The target is a CheY-like chemotaxis protein from Rufibacter, or possibly one domain of it. The site centres on a helix with an exposed hydrophobic face and acidic residues at one end.

Target sequence: MLTRSLNILLVDDDDTTNFLHTLTLQASGVPHTLNVVETMPDALAIFQDQTIPATQLPHLVFLDLNLPGHTGFDFLDEYRKLAKDTATKPVIVVLSASVNHEDEKKALQAPEVAAFRSKPLSVAMVHQIISTYFPDLGTA

The starting design is a 77-residue minibinder: DDDDDDDKKKKKKDKKSKLKSFETLLEAFRQVAEDIPDPFRGAKKGGGEDAVEAIRRLLDMLRPIFFRILKLRRELQ

Co-folded model of the target and the binder:
């Protein structure tokens, strides 16, 4: 019944978190391709690289706020400049290890951010995100 | 002199990082185990087969988490 695979990008430098989220996404049953980057420049480079075809760009990004040398907000600031030139926009979910109302407010004020969630992701959280932002995949 | 102090700080930082990872994995394991649905109570949606499949997927998560916990416990000893 599902007719497509979701390109998912994890942006997080923590090996344990990436391990757990890889397992959670596999257990979710959502057809997907997973890429993991650990730094803001590496994440940004995916969207800056004009040789990457649109079919390979991420549909869903899980963006950690704490990255080496940067914050996830630094990524959002730079991505916003690029988004003016592209018709295709990923769903960006900001992840945080702790409940911080100021970070949540700031993340949700960014127009490119779809949601704010606490780490670690659960299968239930993944299903909620899919049903909300990719409803064509949630019909099974 | 200073080299010995740096080695102790590095070992202490590495052990602290591994302890944090161990605690994170333990909490993830507990949360996954708590999310296992009752296959006999799934009748609320009439989806007993859906509950069994969800259980299978969650158990597939628990196995690699468990082995990673065991690996870290060995490294912390």
């Amino acid at each position: 019944m599902l007719t497509r695979s979701l390109n998912i990008l994890l942006v997080d430098d923590d090996d344990t978190t990436n391990f757990l989220h890889t397992l959670t996404l596999q257990a979710s049953g959502v057809p997907h391709t997973l890429n993991v980057v650990e730094t803001m420049p590496d994440a940004l480079a995916i969207f800056q690289d004009q040789t990457i075809p649109a079919t390979q760009l991420p549909h869903l990004v899980f963006l950690d706020l704490n990255l080496p040398g940067h914050t996830g907000f630094d990524f959002l600031d730079e991505y916003r400049k690029l988004a003016k030139d592209t018709a295709t926009k990923p769903v960006i979910v900001v992840l945080s290890a702790s409940v911080n109302h100021e970070d949540e407010k700031k993340a949700l004020q960014a127009p490119e951010v779809a949601a704010f969630r606490s780490k670690p992701l659960s299968v239930a959280m993944v299903h909620q995100i899919i049903s909300t932002y990719f409803p064509d995949l949630g019909t099974a | 002199d200073d080299d010995d102090d740096d080695d102790k700080k590095k070992k202490k930082k590495d052990k602290k990082s591994k302890l944090k990872s161990f605690e994170t994995l333990l909490e993830a394991f507990r949360q996954v185990a708590e999310d296992i649905p009752d296959p006999f109570r799934g009748a609320k949606k009439g989806g007993g087969e859906d509950a069994v499949e969800a259980i299978r997927r969650l158990l597939d998560m628990l196995r690699p988490i468990f082995f990673r916990i065991l690996k870290l416990r060995r490294e912390l000893q």

All structures and binding outcomes here are computed predictions, and none has been measured in an experiment.

Two binder helices meet the target. On helix 1, S21 hydrogen bonds to target T16, T24 rests on that same threonine, L25 covers target T16, F19 and L20, and A28 sits against target L20. On helix 2, R57, M61, P64 and I65 line the target's stripe of F19, L20, L23, T24 and A27, while R68 lies on target F19 and forms a salt bridge with target D15.

Every substitution is in the binder, and each variant is compared with the working design, meaning the best so far. Both chains have a T24, so watch for the word "target".

## Variant 1: K11→A, D35→E

Neither K11 nor D35, both on helix 1, has a steady contact with the target. With alanine and glutamate in their places, the variant is a better predicted binder and becomes the working design. A11 remains out of contact, while E35 brushes target S122 and V123. Glutamate's extra methylene may supply useful reach, though alanine could also help by favoring the helix.

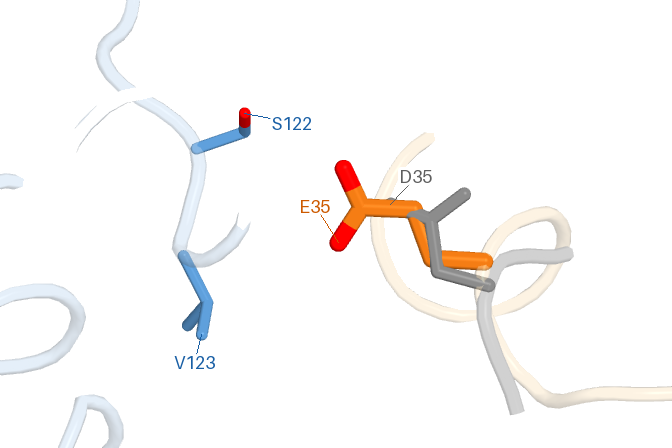
D35→E beside target S122 and V123, with the old side chain in gray, the new one in orange and target residues in blue. Each close-up shows one of several predicted models, with close polar atoms joined by dashes; a bond that most other predictions lack is treated as absent in the text.

## Variant 2: K16→R, A33→K

K16 and A33 also lie on helix 1 without engaging the target. This pair ranks far worse and is dropped. The binder can no longer be placed with confidence, a result the contacts do not explain.

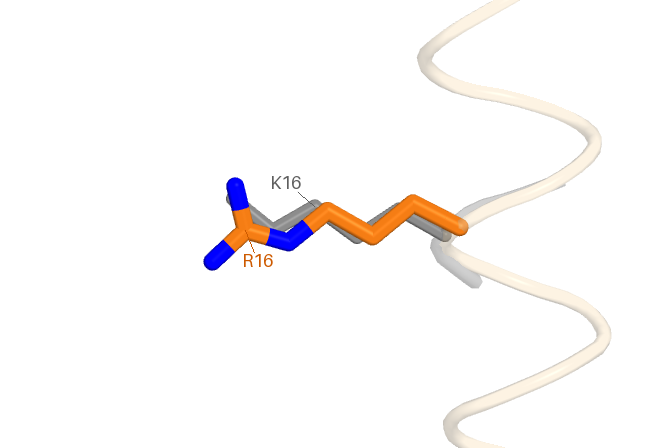
K16→R overlaid on the working design's pose, with no target residue near enough to draw.

## Variant 3: T24→I, L25→I, R68→F

Binder T24 touches target T16, L25 spans target T16, F19 and L20, and R68 meets target D15 and F19. Replacing all three is predicted to weaken binding greatly, and no reliable pose emerges. Phenylalanine cannot form a salt bridge, and isoleucine, branching closer to the backbone, may fit poorly where leucine sat. The individual effects cannot be separated.

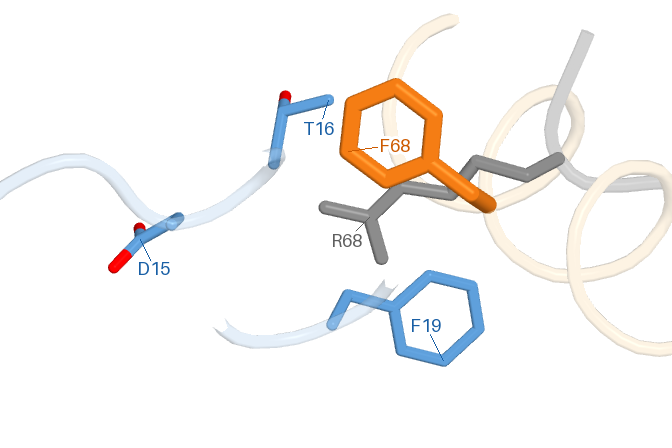
R68→F with target D15, T16 and F19.

## Variant 4: R57→W

In the working design, R57 on helix 2 lies against target A27 and hydrogen bonds to the backbone of target S28. Tryptophan here makes a much poorer predicted binder, with no dependable placement. A rigid ring probably cannot imitate arginine, whose flexible stem lies along a surface while its tip reaches a backbone carbonyl.

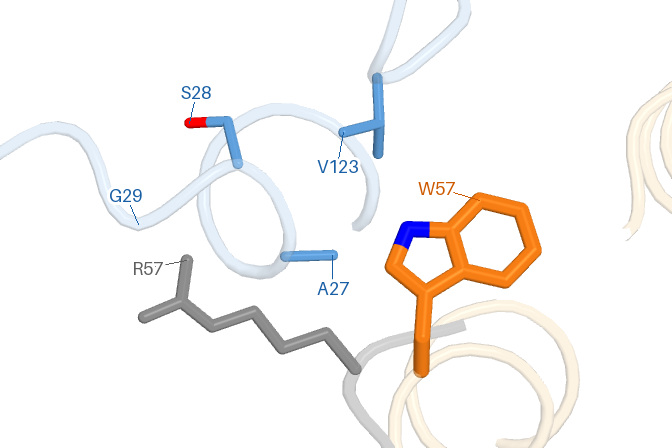
R57→W overlaid on the working design's pose, near target A27, S28, G29 and V123.

## Variant 5: S21→D, P64→K

S21 hydrogen bonds to target T16, and P64 touches target L23. The modelled interface improves, and both substitutions are kept. D21 and K64 retain those contacts, although D21 sits near the like charge of target D14 and binder I65 loses target L23. The contacts therefore offer no obvious gain. Removing a proline from within helix 2 may steady it, but that change is not isolated.

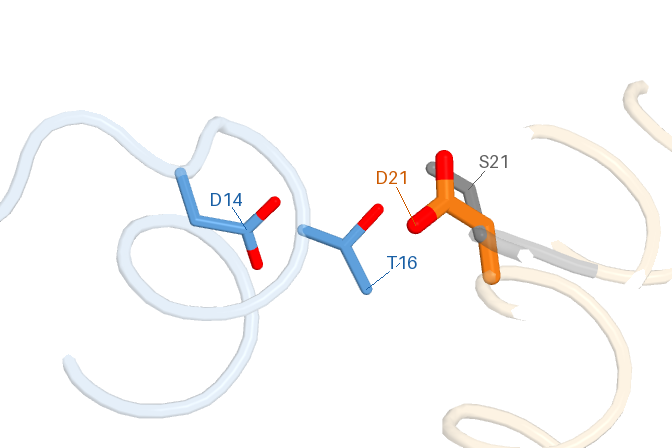
S21→D with target D14 and T16.

## Variant 6: D21→T, E35→T

Threonine replaces two acids: D21, hydrogen bonded to target T16 beside target D14, and E35, which grazes target S122, V123 and A124. The variant ranks far worse, and its position on the target is uncertain. Any relief of charge repulsion seems outweighed, perhaps because two beta-branched residues destabilize helix 1.

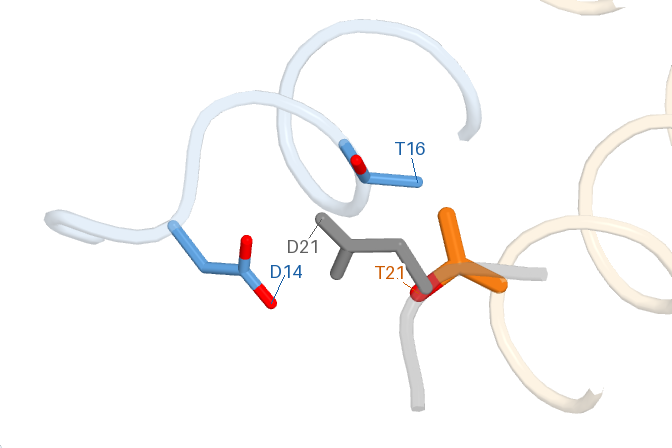
D21→T with target D14 and T16.

## Variant 7: A28→G, E35→L

A28 rests its methyl group on target L20, and E35 lightly meets target residues 122 to 124. The pair is predicted to weaken binding sharply, leaving no trustworthy pose. Glycine removes the methyl and tends to loosen a helix, while leucine removes a polar tip, so either could contribute.

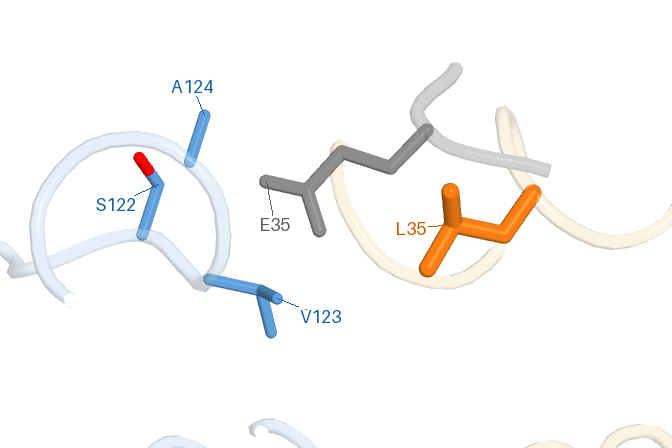
E35→L with target S122, V123 and A124.

## Variant 8: E35→L

Here only E35 changes, from its light contact with target S122, V123 and A124. The result is a poorer predicted binder. L35 settles on target A27 and the binder shifts: its T24 and E27 gain contacts, but L25 leaves target L20 and R57 leaves target A27 and G29. Leucine may favor a competing hydrophobic contact. The loss is smaller than in variant 7, suggesting that A28→G does additional harm there.

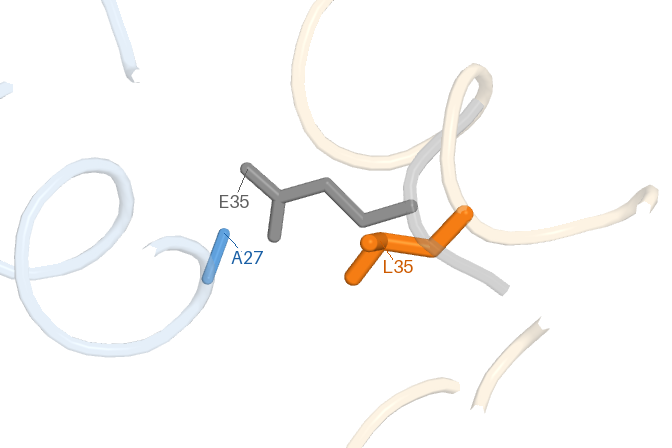
E35→L near target A27, with the old binder overlaid on the new pose.

## Variant 9: R57→I, M61→F

These residues sit a turn apart on helix 2, R57 against target A27 and G29, and M61 against target L23, T24 and A27. The modelled interface deteriorates severely, with no clear docking. Two long, adaptable side chains become stiffer ones, which may be unable to follow the target helix.

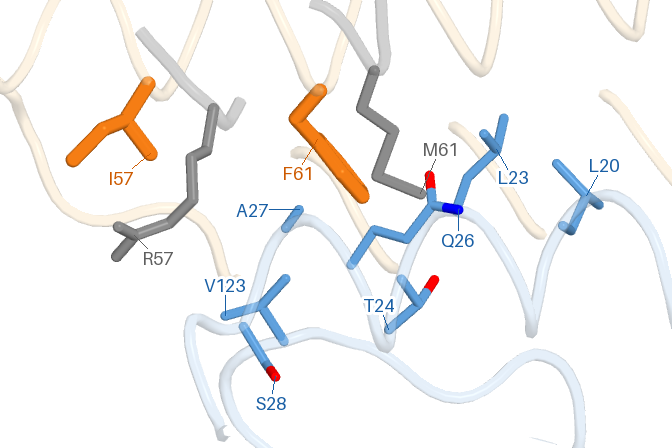
R57→I and M61→F overlaid on the working design's pose, with target residues including L23, T24, A27 and S28.

## Variant 10: K64→A, K71→E

K64 touches target L23, while K71, further along helix 2, has no steady partner. The variant ranks about the same and is not adopted. A64 still reaches target L23, so lysine's length and charge appear dispensable. Binder R68 loses its salt bridge to target D15 without an evident net cost.

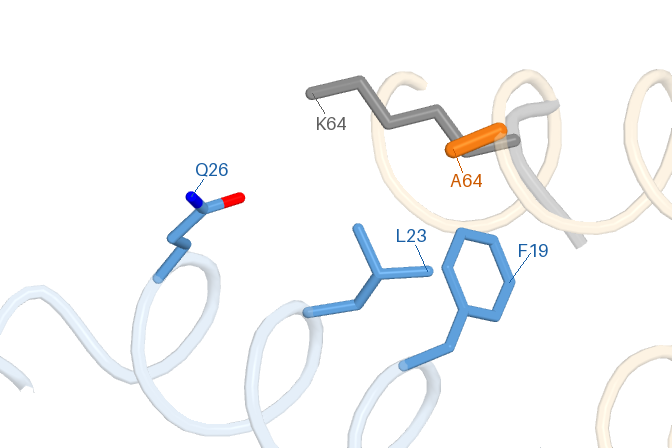
K64→A with target F19, L23 and Q26.

## Variant 11: E35→Q, M61→Q

Glutamine replaces both E35, at the edge of target residues 122 to 124, and M61, on target L23, T24 and A27. This is predicted to weaken binding. Q35 grazes only target V123. Q61 keeps target L23 and hydrogen bonds to target T24 but loses target A27, and R57 loses target G29. The hydrogen bond may not repay the lost nonpolar packing, though the missing charge at 35 could also matter.

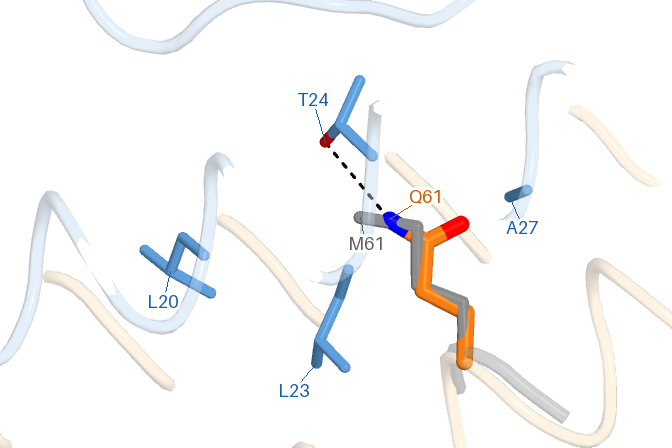
M61→Q with target L20, L23, T24 and A27.

## Variant 12: D21→L, E35→P

D21 supplies the hydrogen bond to target T16, and E35 skims the patch around target V123. The variant is a far poorer predicted binder and cannot be reliably positioned. Leucine's side chain cannot hydrogen bond, and proline lacks the backbone NH that a helix uses, so both are plausible causes.

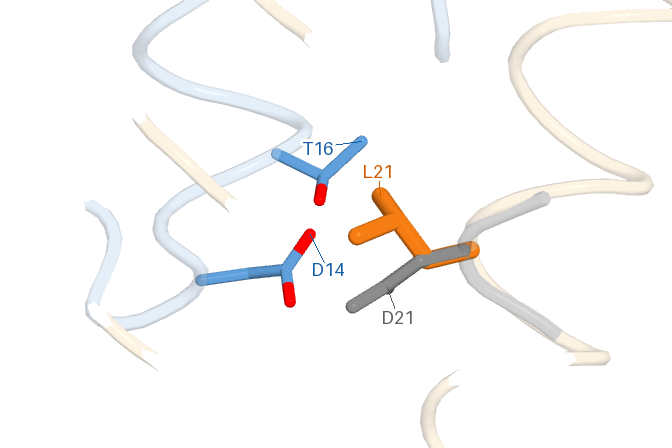
D21→L overlaid on the working design's pose, beside target D14 and T16.

## Variant 13: S17→K

S17 lies one turn before D21 on helix 1 and has no lasting target contact. Lysine here is predicted to strengthen binding and is carried forward. K17 forms a salt bridge with target D14. As the only substitution, it earns the credit, probably because it reaches an acid that serine cannot and offsets the nearby charge of binder D21.

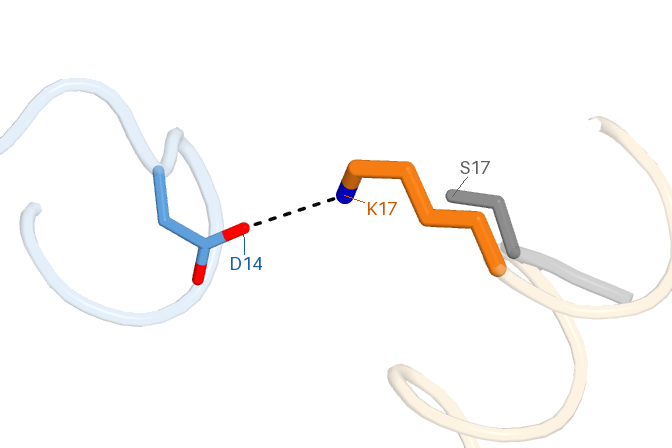
S17→K with target D14.

## Variant 14: T24→F, Q31→I

Binder T24 now only grazes target T16 and L20, and Q31 just reaches target P120. The modelled interface deteriorates markedly. F24 covers target T17, L20, K119 and P120, but I31 lands on target T24 and the pose shifts. Despite gains such as a salt bridge from binder K20 to target D14, L25 and A28 both lose target L20, and R57 loses target A27. Displacing this central packing likely outweighs the additions.

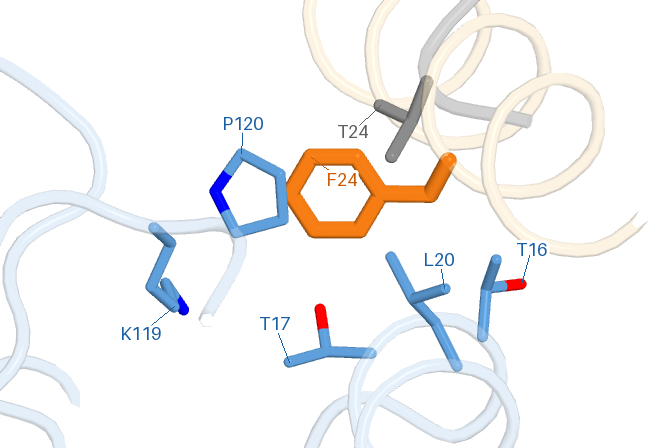
T24→F with target T16, T17, L20, K119 and P120.

## Variant 15: T24→F, D60→I

Binder T24, lightly touching target T16 and L20, changes this time with D60, a helix 2 residue without a target partner. Predicted binding is essentially unchanged, and the working design stays. F24 lies on target T16, T17, L20 and P120, while I60 makes no steady contact. The ring is evidently tolerated, which casts suspicion on Q31→I in variant 14.

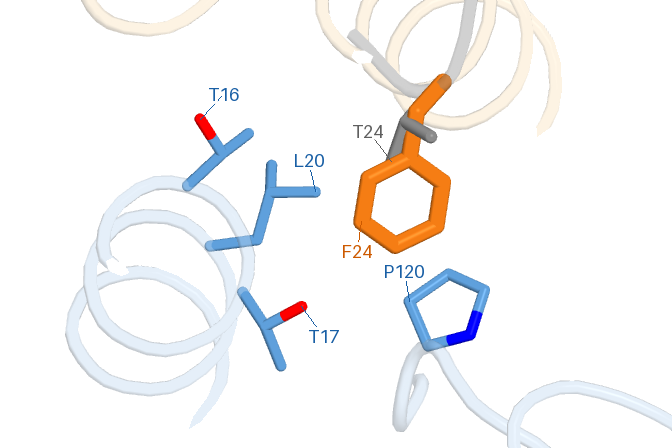
T24→F with target T16, T17, L20 and P120.

## Variant 16: Q31→I, A54→L, L59→R

Q31 brushes target P120, whereas A54 and L59 on helix 2 have no regular target contact. The variant ranks far worse, with no credible pose. Q31→I again accompanies a large loss, although a charge in place of L59 might also disturb the binder's own packing.

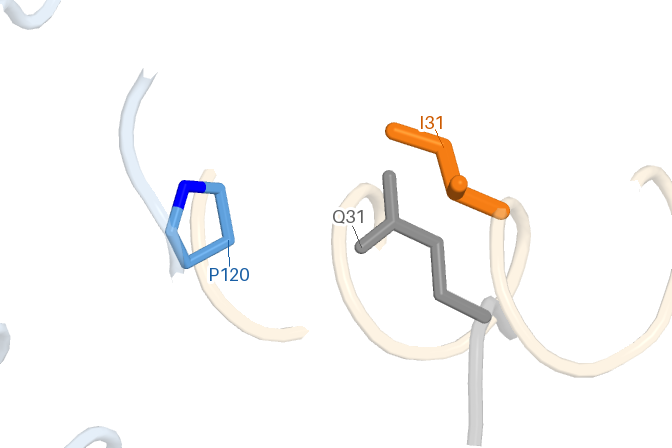
Q31→I overlaid on the working design's pose, near target P120.

## Variant 17: K17→R, E35→Y, R68→S

K17 pairs with target D14, E35 skims target residues 122 to 124, and R68 rests on target F19. Together the substitutions make a much poorer predicted binder whose placement is unresolved. Arginine preserves the charge at 17, so the bulky tyrosine or the loss of cover over target F19 seems a likelier cause.

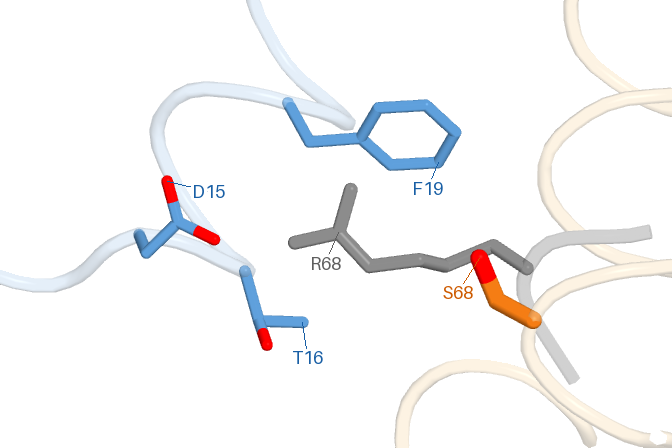
R68→S overlaid on the working design's pose, with target D15, T16 and F19.

## Variant 18: K18→L, T24→F

On helix 1, K18 has no steady partner, and T24 makes only glancing contact with target T16 and L20. The variant ranks about level and is set aside. F24 meets target T17, L20, K119 and P120, and E35 gains a hydrogen bond to the backbone of target A124. However, L25 loses target F19 and L20, so gains and losses may cancel. L18 stays off the target.

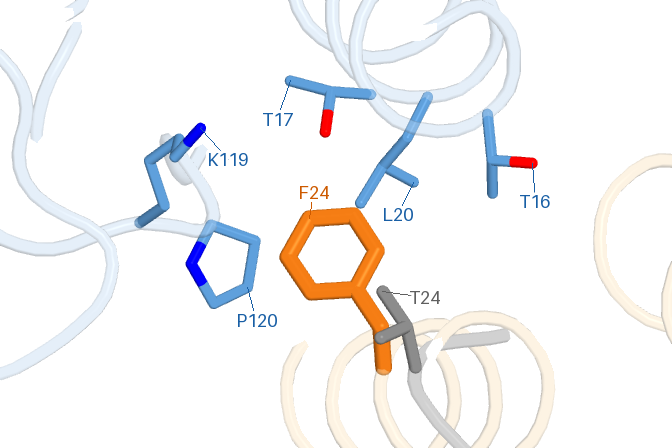
T24→F among target T16, T17, L20, K119 and P120.

## Variant 19: T24→F, E27→L, A54→L

Binder T24 grazes target T16 and L20, while E27 on helix 1 and A54 on helix 2 have no stable contacts. The modelled interface improves, and all three substitutions are kept.

F24 lies across target T17, L20, K119 and P120, L27 joins it on target P120, and L54 lightly touches target A27, V123 and H127. Binder Q31 now hydrogen bonds to the backbone of target P120, and E35 both touches target V123 and bonds to its backbone. L25 keeps its contacts. Since F24 brings no net gain with other partners, one or both leucines probably contribute, perhaps by extending the hydrophobic surface without displacing its centre.

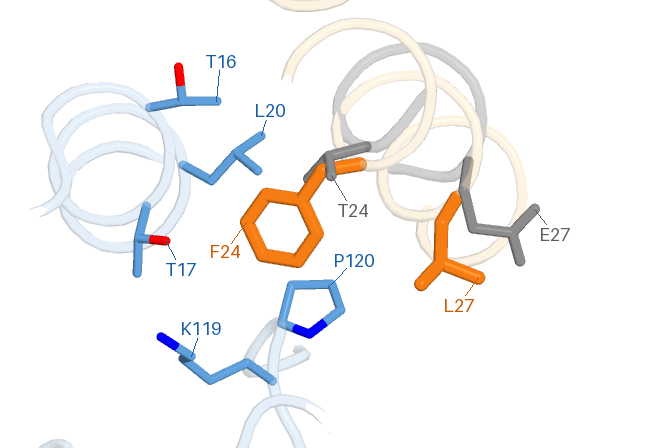
T24→F and E27→L with target T16, T17, L20, K119 and P120.

## What this target wants

The best design is variant 19, a far better predicted binder than the start. It carries K11→A, S17→K, S21→D, T24→F, E27→L, D35→E, A54→L and P64→K.

Final sequence: DDDDDDDKKKAKKDKKKKLKDFEFLLLAFRQVAEEIPDPFRGAKKGGGEDAVELIRRLLDMLRKIFFRILKLRRELQ

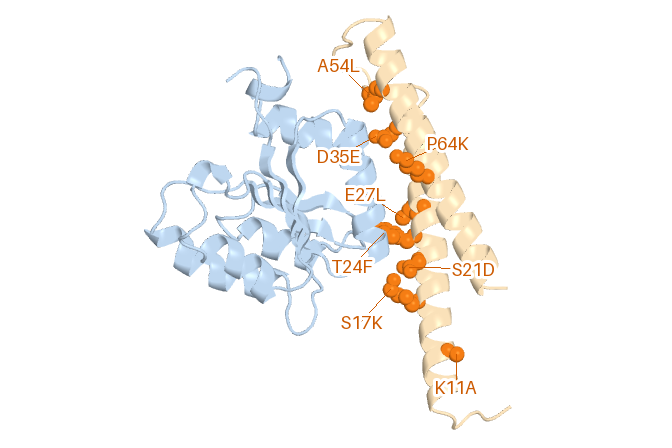
The final complex, with the target in pale blue, the binder in pale orange and side chains that differ from the start as orange spheres.

The predictions favor a nonpolar centre over target F19, L20, L23 and A27, supplied by binder L25, a small A28, a flexible M61 and I65. Arginines at 57 and 68 flank it, offering long stems for packing and polar tips for the target's backbone or D15. Position 64 appears to accept lysine or alanine.

At the acidic end, they favor lysine at 17 facing target D14, with a hydrogen bonding residue at 21 for target T16. Toward the loop around target P120, they favor phenylalanine at 24 together with leucines at 27 and 54, while Q31 and E35 stay long and polar to reach the target's backbone.

The predictions argue against tryptophan at 57 and leucine at 35, each tested alone. From combined substitutions, they also caution against isoleucine at 31, glycine at 28 and replacing M61. Above all, added contacts bring no predicted gain in the variants where binder L25 comes away from target L20, so extend the edges while keeping that centre in place.